The target is the alpha-L-fucosidase C-terminal domain-containing protein of Pricia antarctica.

Target sequence: MKFHFKQGESVRYTKKKDSPSIYAVSLERPKGTMVLDHIQPTEDSQIFMLGYDQPLSYQFTEKKGLVIDITEEVLNTVGESYAYAFKIKGYERN

Starting nanobody, numbered sequentially rather than by an antibody scheme: EVQLVESGGGLVQPGGSLRLSCAASGSTPPFVLNAWYRQAPGKGRELVAGILGDYDTKYADSVKGRFTISRDNAKNTLYLQMNSLRPEDTAVYYCAFFVIDFGDFRLETYWGQGTLVTVSS

Backbone model:
């Protein structure tokens, strides 16, 4: 697996060639939010967490980056894991 | 399907060394994380060391400078070199391989059976 870039010690980003999607993999369980500071969603972006089949709510600002809301329902559905993955359909690199 | 076989555990005196091996067999897709975890009696399983993707490594603070994770891709084997062992390193050590199937967007997790490391005088 080749990671394109990283965010701190626990988050890594990867993408397939010619894909409109980028993936972020976290080794830490999110607590209410997940912040991704290397990408910006496009206007029609959809964001998914592995194990949950509905798009997640999010906000983007230049100061905070991409802030993904992760409710208790989402975390309970995904369950305990050792790696947590997000799919961002529609993004731009910051 | 991937099968993991761990070896190298045993009894060692404080200050000693052990090298754990984890041989992977079967179809080996690109792993997101190749890692060693450990579980001491009455405690949860904790990350000891990991290789993220091809080369990026992470260590628990309690083992930094003493343990070294490495991988031999030709042998499909993950290693943990453990030096300067302490009684608190006593645990069952598990190797774990994590794969993301980006087509189905699924996390597949493979665990070995565990190998016991006992550090005692």
């Amino acid at each position: 697996m080749k990671f394109h870039f990283k965010q701190g010690e626990s988050v890594r980003y990867t993408k397939k060639k010619d894909s409109p999607s980028i993936y972020a993999v976290s080794l830490e369980r999110p607590k209410g939010t997940m912040v991704l500071d290397h990408i910006q969603p496009t206007e029609d972006s959809q964001i998914f967490m592995l194990g949950y089949d509905q798009p997640l709510s999010y906000q983007f600002t230049e100061k905070k980056g991409l802030v993904i809301d992760i409710t208790e329902e989402v975390l309970n559905t995904v369950g305990e894991s050792y790696a947590y993955a997000f799919k961002i359909k529609g993004y731009e690199r910051n | 399907e991937v099968q993991l076989v761990e070896s190298g555990g045993g009894l060692v005196q404080p200050g000693g060394s052990l090298r754990l091996s984890c041989a992977a067999s079967g179809s080996t897709p690109p792993f997101v994380l190749n890692a060693w975890y450990r579980q001491a009696p009455g405690k949860g399983r904790e990350l000891v060391a990991g290789i993220l993707g091809d080369y990026d490594t992470k260590y628990a603070d309690s083992v930094k400078g003493r343990f070294t994770i490495s991988r031999d891709n030709a042998k499909n084997t993950l290693y943990l070199q453990m030096n300067s062992l302490r009684p608190e390193d006593t645990a069952v050590y598990y190797c774990a391989f994590f794969v993301i199937d980006f087509g189905d967007f699924r996390l597949e997790t493979y665990w070995g059976q565990g190998t016991l490391v006992t550090v005692s005088s």

The structures and binding effects that follow, however plausible, are computed predictions and not measurements.

## Variant 1: positions 58 and 107

The takeaway for K58E with L107H is that predicted binding deteriorates. In CDR2, Lys58 hydrogen-bonds to target Ser10 and rests against Leu27. Glu58 trades those contacts for a salt bridge with target Arg12, but sits near the like-charged Glu9. In CDR3, His107 keeps leucine's contact with target Leu50. Charge repulsion may contribute, though neither substitution is tested alone. The starting design remains the reference.

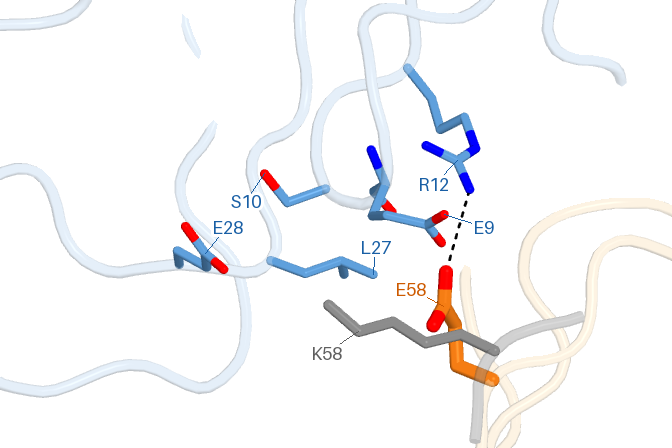
K58E, with the old side chain in gray, the new one in orange, and target residues including Glu9, Ser10 and Arg12 in blue. In every panel, a dashed line is a polar contact in that particular model; the description keeps to bonds found in a majority of the models.

## Variant 2: position 31

Checked computationally, F31D looks like a wash. This CDR1 position only grazes target Met1, whether as phenylalanine or aspartate. Contacts elsewhere are gained and lost, apparently in balance, and the reference stays.

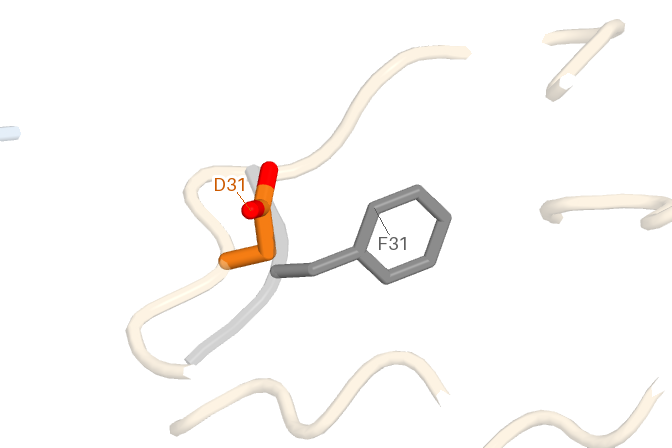
F31D, with no target residue near enough to draw.

## Variant 3: positions 31, 102 and 105

When it comes to F31D, F102V and F105D together, predicted binding gets better. In CDR3, Phe105 lies across a broad patch that includes target Tyr23, Leu50 and Lys87. Asp105 instead hydrogen-bonds to Tyr23 and forms a salt bridge with Lys87. Val102 keeps the contact with target Tyr23 and exchanges Met1 and Thr14 for Lys16.

The pose shifts: Asp31 brushes target Arg12, and the binder's Val32 gains a backbone hydrogen bond to that arginine. Specific polar pairing plausibly makes up for the lost aromatic surface, though the credit belongs to the set. This variant becomes the reference.

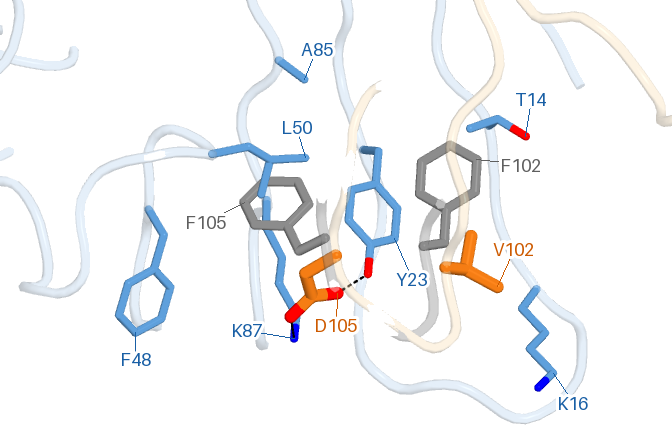
F105D and F102V, with target residues including Lys16, Tyr23 and Lys87.

## Variant 4: positions 32, 55 and 98

For V32L, Y55H and F98Y, the upshot is weaker predicted binding. Leu32 in CDR1 still touches target Thr14 and Val25 but loses the backbone hydrogen bond to Arg12. In CDR3, Phe98 nestles against target Leu27, Tyr82 and Ala83, whereas Tyr98 retains only Ala83. Position 55 in CDR2 makes no lasting contact either way. Either loss could matter, and nothing is carried forward.

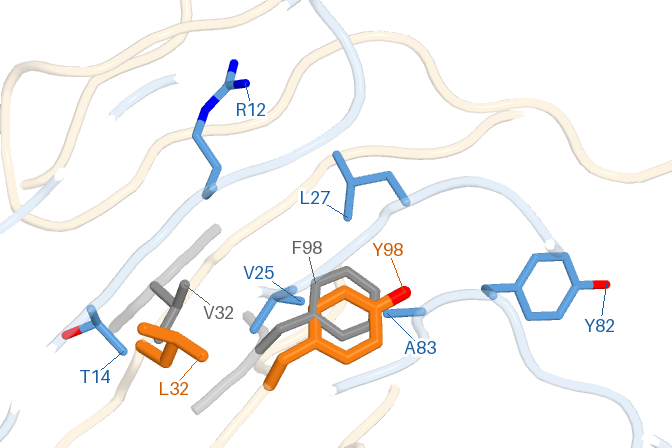
F98Y and V32L, with target residues including Arg12, Leu27, Tyr82 and Ala83.

## Variant 5: positions 98 and 102

In the model, F98W with V102I looks like a downgrade. Trp98 loses target Leu27, and Ile102 loses target Tyr23. The pose moves, pulling the binder's Val32 and Leu33 off target Arg12. The larger side chains may fit this surface poorly, and the reference is unchanged.

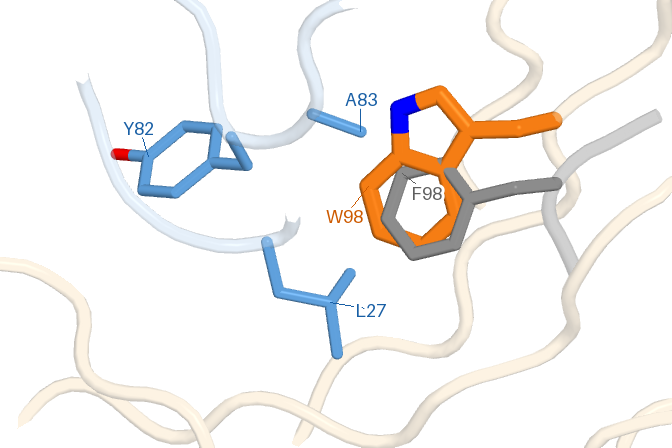
F98W, with target Leu27, Tyr82 and Ala83.

## Variant 6: positions 52 and 98

With L52V and F98N, predicted binding gets worse. Leu52 in CDR2 lies against target Ser10, Val11 and Leu27, while Val52 meets His4 and Arg12 instead. Small, polar Asn98 only skims target Ala83, and CDR1 again loses contacts with target Arg12. Both substitutions give up target Leu27, a likely cost, and neither is kept.

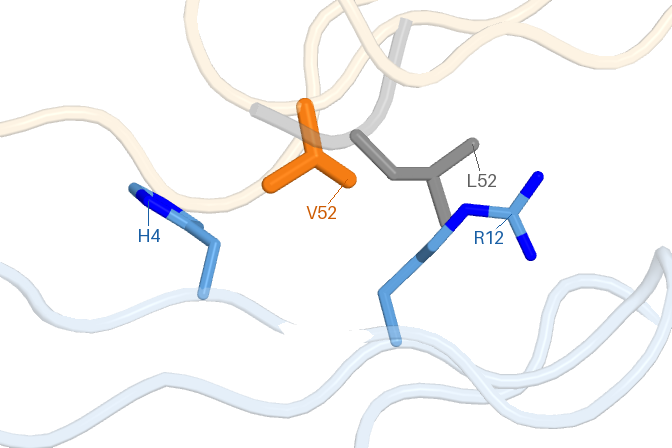
L52V, with target His4 and Arg12 and the old binder overlaid on the new pose.

## Variant 7: position 105

The takeaway for D105G is that computed binding deteriorates. Glycine has no side chain to hydrogen-bond with target Tyr23 or pair with Lys87, and CDR1's contacts with target Arg12 slip too. This lone substitution suggests that the carboxylate helps hold the binder in place, and Asp105 stays.

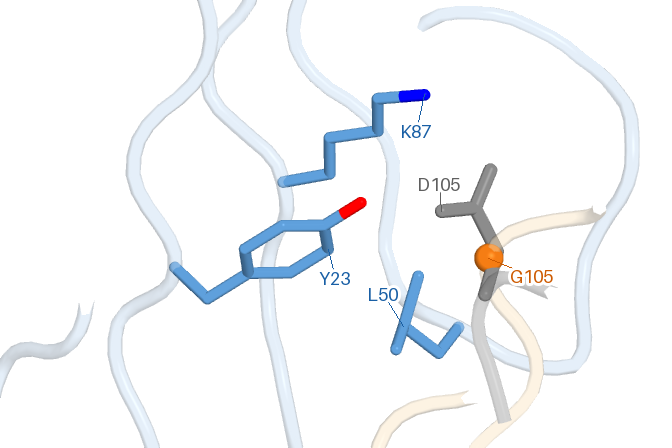
D105G, with target Tyr23, Leu50 and Lys87.

## Variant 8: position 55

Checked by computation, Y55D makes no evident difference. Neither side chain at this CDR2 position engages the target consistently, which probably explains why so different a residue is tolerated. The reference keeps tyrosine.

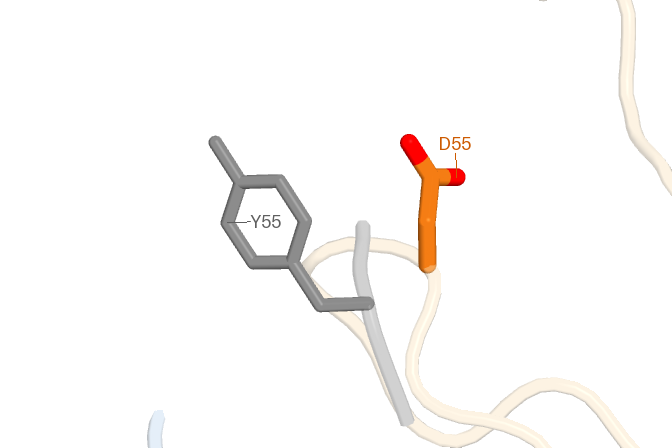
Y55D, with the old binder overlaid on the new pose and no target residue close enough to draw.

## Variant 9: position 106

As for R106Y, predicted binding stays about where it was. Arginine and tyrosine at this CDR3 position both merely brush target Leu50. The binder's Val32 loses its backbone hydrogen bond to target Arg12 without apparent cost, so that bond alone seems not to be decisive. The reference stands.

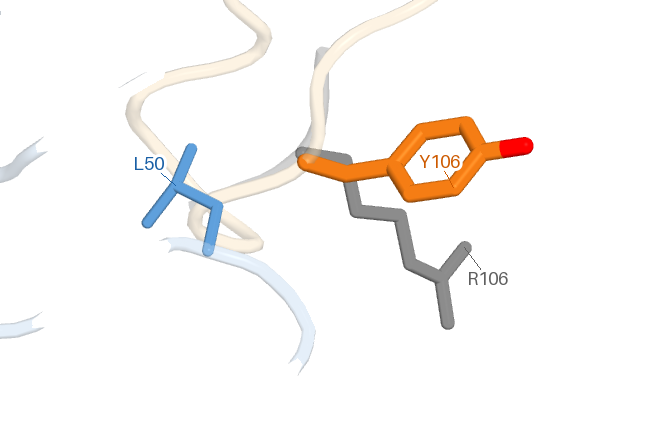
R106Y, with target Leu50.

## Variant 10: position 100

For I100K, the upshot is that predicted binding deteriorates sharply. Ile100 in CDR3 sits against target Thr14, Tyr23 and Val25, but with lysine the binder cannot be placed reliably. A charge is probably costly to bury on this largely nonpolar patch, and the substitution is dropped.

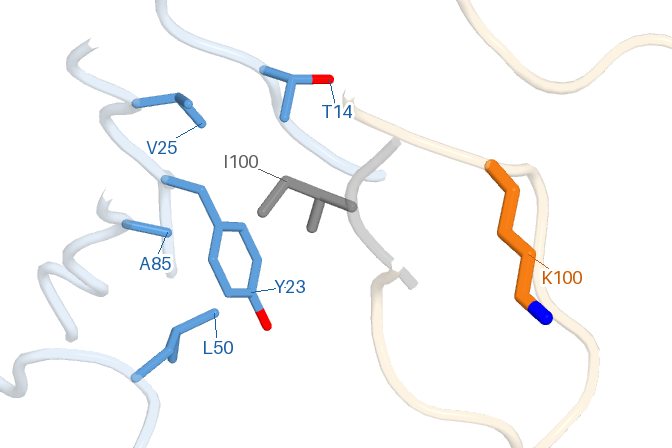
The I100K variant overlaid on the earlier pose, with target residues including Thr14, Tyr23 and Val25.

## Variant 11: positions 100 and 108

In the model, I100V with E108L looks like an upgrade. Val100 keeps target Thr14 and Tyr23 while releasing Val25, and the binder's framework Leu47 gains contact with target Leu27. Position 108 in CDR3 has no stable contact before or after. The shorter Val100 may let the binder settle better, but this pair cannot separate the effects. Both substitutions enter the reference.

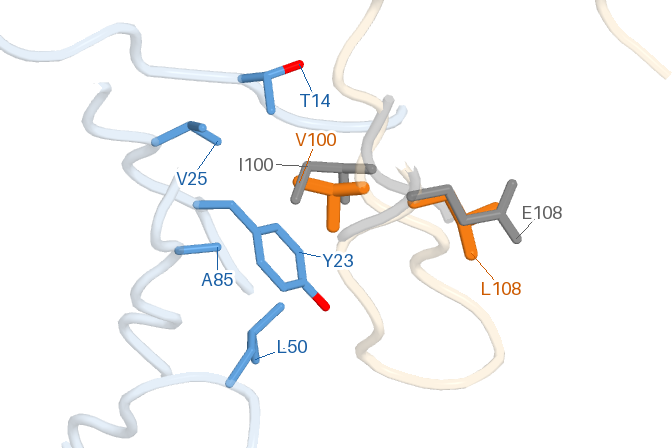
I100V and E108L, with target residues including Thr14, Tyr23 and Val25.

## Variant 12: position 31

When it comes to D31L, predicted binding gets worse. In the current reference, Asp31 forms a salt bridge with target Arg12. Leucine cannot pair with that charge and hardly reaches the arginine, and the neighboring Val32 loses its backbone bond to it. Position 31, indifferent in the starting pose, now appears to need a polar group, and Asp31 is retained.

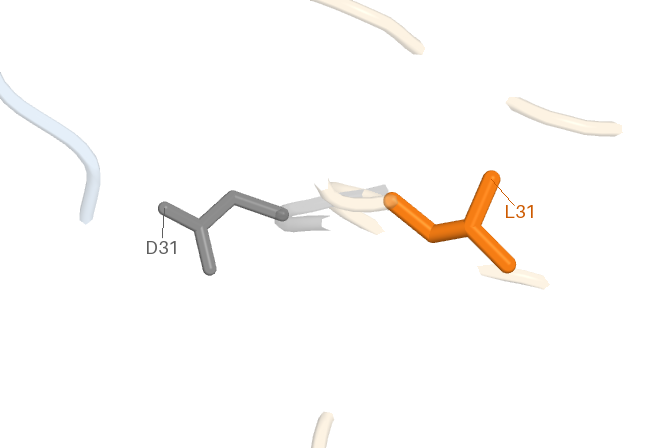
D31L, with the old binder overlaid on the new pose and no target residue near enough to draw.

## Variant 13: position 32

The takeaway for V32G is that predicted binding improves. Gly32 preserves the backbone hydrogen bond to target Arg12. The binder's Pro30 and Asp31 now bond to Arg12 through their backbones as well, and Asp31 hydrogen-bonds to target Thr14. Glycine's small size and conformational freedom probably let CDR1 draw closer. This variant becomes the reference.

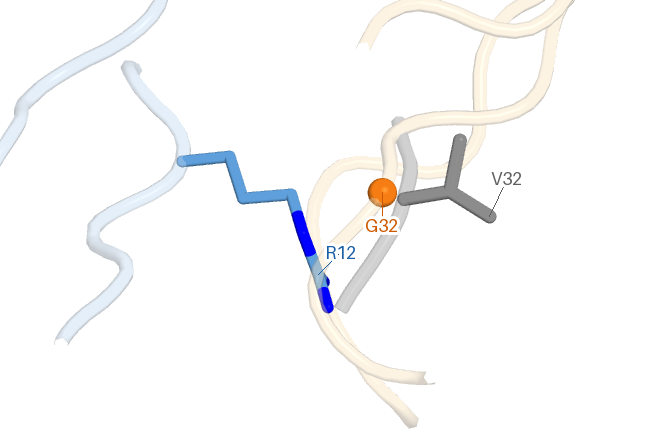
V32G, with target Arg12.

## Variant 14: positions 105 and 106

Checked computationally, D105P with R106K looks like a major downgrade. Pro105 forfeits the hydrogen bond to target Tyr23 and the salt bridge with Lys87, and it may also strain the loop. Lys106, like arginine, only grazes target Leu50. The earlier single substitutions make position 105 the likelier cause, and neither change is kept.

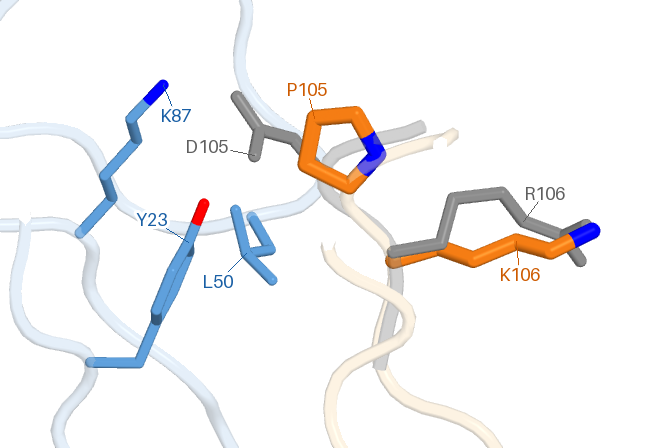
D105P and R106K, with target Tyr23, Leu50 and Lys87.

## Variant 15: position 31

With D31F, predicted binding gets worse. The restored phenylalanine meets target Lys2 and abandons aspartate's hydrogen bonds to Arg12 and Thr14. The binder's Pro30 also loses its bond to target Arg12, while framework Arg71 comes near that like charge. As with leucine, a nonpolar side chain seems unable to support this network, so Asp31 stays.

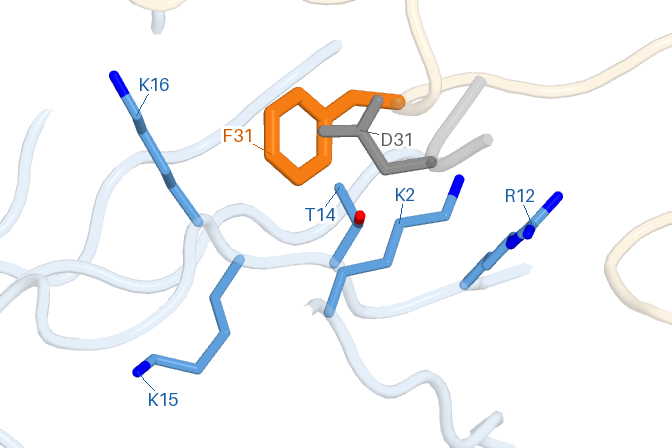
D31F, with target residues including Lys2, Arg12 and Thr14.

## Variant 16: position 100

For V100I, the upshot is weaker computed binding. Isoleucine regains target Val25 but loses Thr14, and the binder's Pro30 and Leu47 let go of target Arg12 and Leu27, respectively. This reversal isolates position 100 and suggests that one extra carbon is enough to disturb the fit. Val100 is retained.

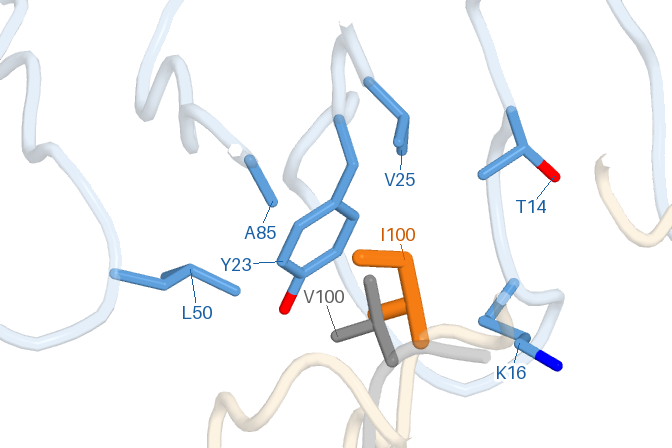
V100I, with target residues including Thr14, Tyr23 and Val25.

## Variant 17: position 33

In the model, L33I looks like an upgrade. Both isomers at this CDR1 position lie against target Arg12, Val25 and Leu27, and the binder's Gly32 actually loses its backbone bond to Arg12. The contacts do not explain the gain, though branching nearer the backbone may suit the site. Ile33 enters the reference.

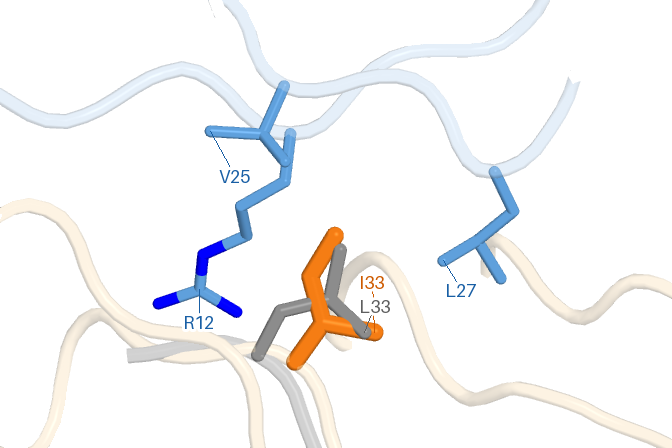
L33I, with target Arg12, Val25 and Leu27.

## Variant 18: position 107

As for L107D, predicted binding gets much worse. Leu107 in CDR3 covers target Val25, Ala83, Tyr84 and Ala85, whereas the aspartate variant has no dependable modelled position. Unlike Asp105, this carboxylate would probably be buried without a positive partner. The reference keeps leucine.

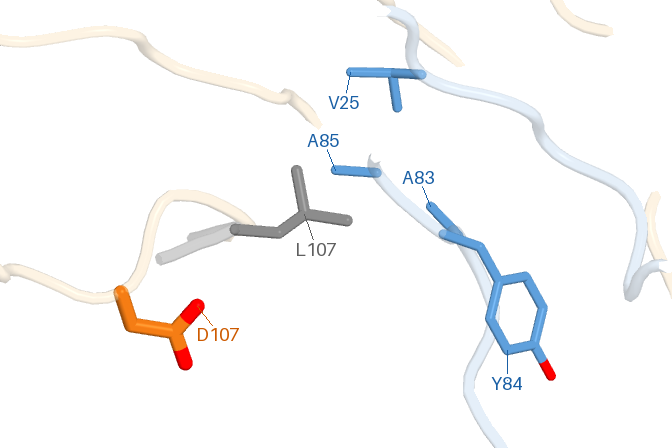
The L107D variant overlaid on the earlier pose, with target Val25, Ala83, Tyr84 and Ala85.

## Variant 19: position 52

The takeaway for L52Q is that predicted binding deteriorates. Leu52 touches target Ser10 and Val11 and makes a backbone hydrogen bond to Arg12. Gln52 instead leans on Arg12 and bonds to the backbone of target Tyr13. The pose shifts, and the binder's Pro30 and Asp31 lose their backbone bonds to Arg12. New salt bridges elsewhere apparently do not compensate, and the substitution is not kept.

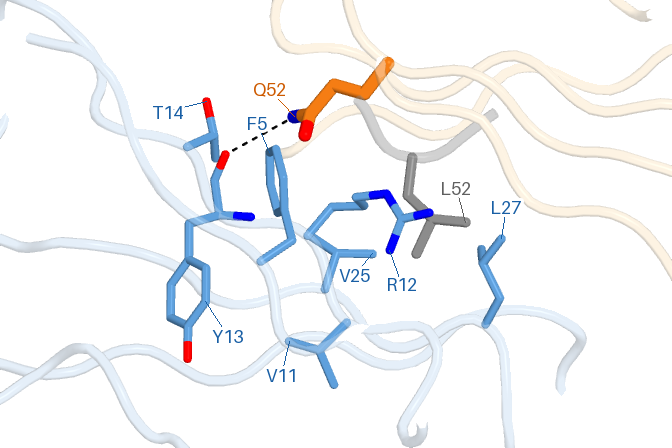
L52Q, with target residues including Val11, Arg12 and Tyr13.

## What the target wants

The best design is variant 17, which carries F31D, V32G, L33I, I100V, F102V, F105D and E108L. It is predicted to bind far better than the start, with a confidently modelled interface.

Final sequence: EVQLVESGGGLVQPGGSLRLSCAASGSTPPDGINAWYRQAPGKGRELVAGILGDYDTKYADSVKGRFTISRDNAKNTLYLQMNSLRPEDTAVYYCAFFVVDVGDDRLLTYWGQGTLVTVSS

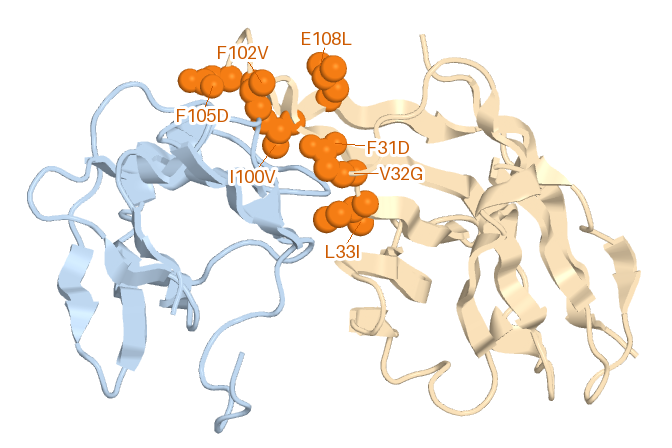
The whole final complex, with the target in pale blue, the binder in pale orange and the side chains that differ from the start as orange spheres.

The predictions favor a nonpolar center flanked by polar anchors. On the binder, Ile33, Phe98 and Leu107 cover the target's Val25, Leu27 and the stretch from Tyr82 to Ala85. Compact valines at 100 and 102 meet target Tyr23. The framework adds Leu47 against target Leu27, and Tyr37, Arg45 and Trp111 around target Tyr82.

One anchor is Asp105, paired with target Tyr23 and Lys87. The other centers on target Arg12, which bonds to the backbones of the binder's Pro30, Asp31 and Leu52. Here the predictions favor aspartate at 31, which also engages target Thr14, along with glycine at 32 and leucine at 52. Nearby, the binder's Lys58 pairs with target Glu28.

The predictions argue against charges at 100 or 107, extra bulk at 100, nonpolar residues at 31 in this pose, and loss of the carboxylate at 105. Every variant that replaces Phe98 also fares worse, though always alongside other substitutions. Positions 55 and 106 appear tolerant, while the contribution of Leu108 remains unresolved.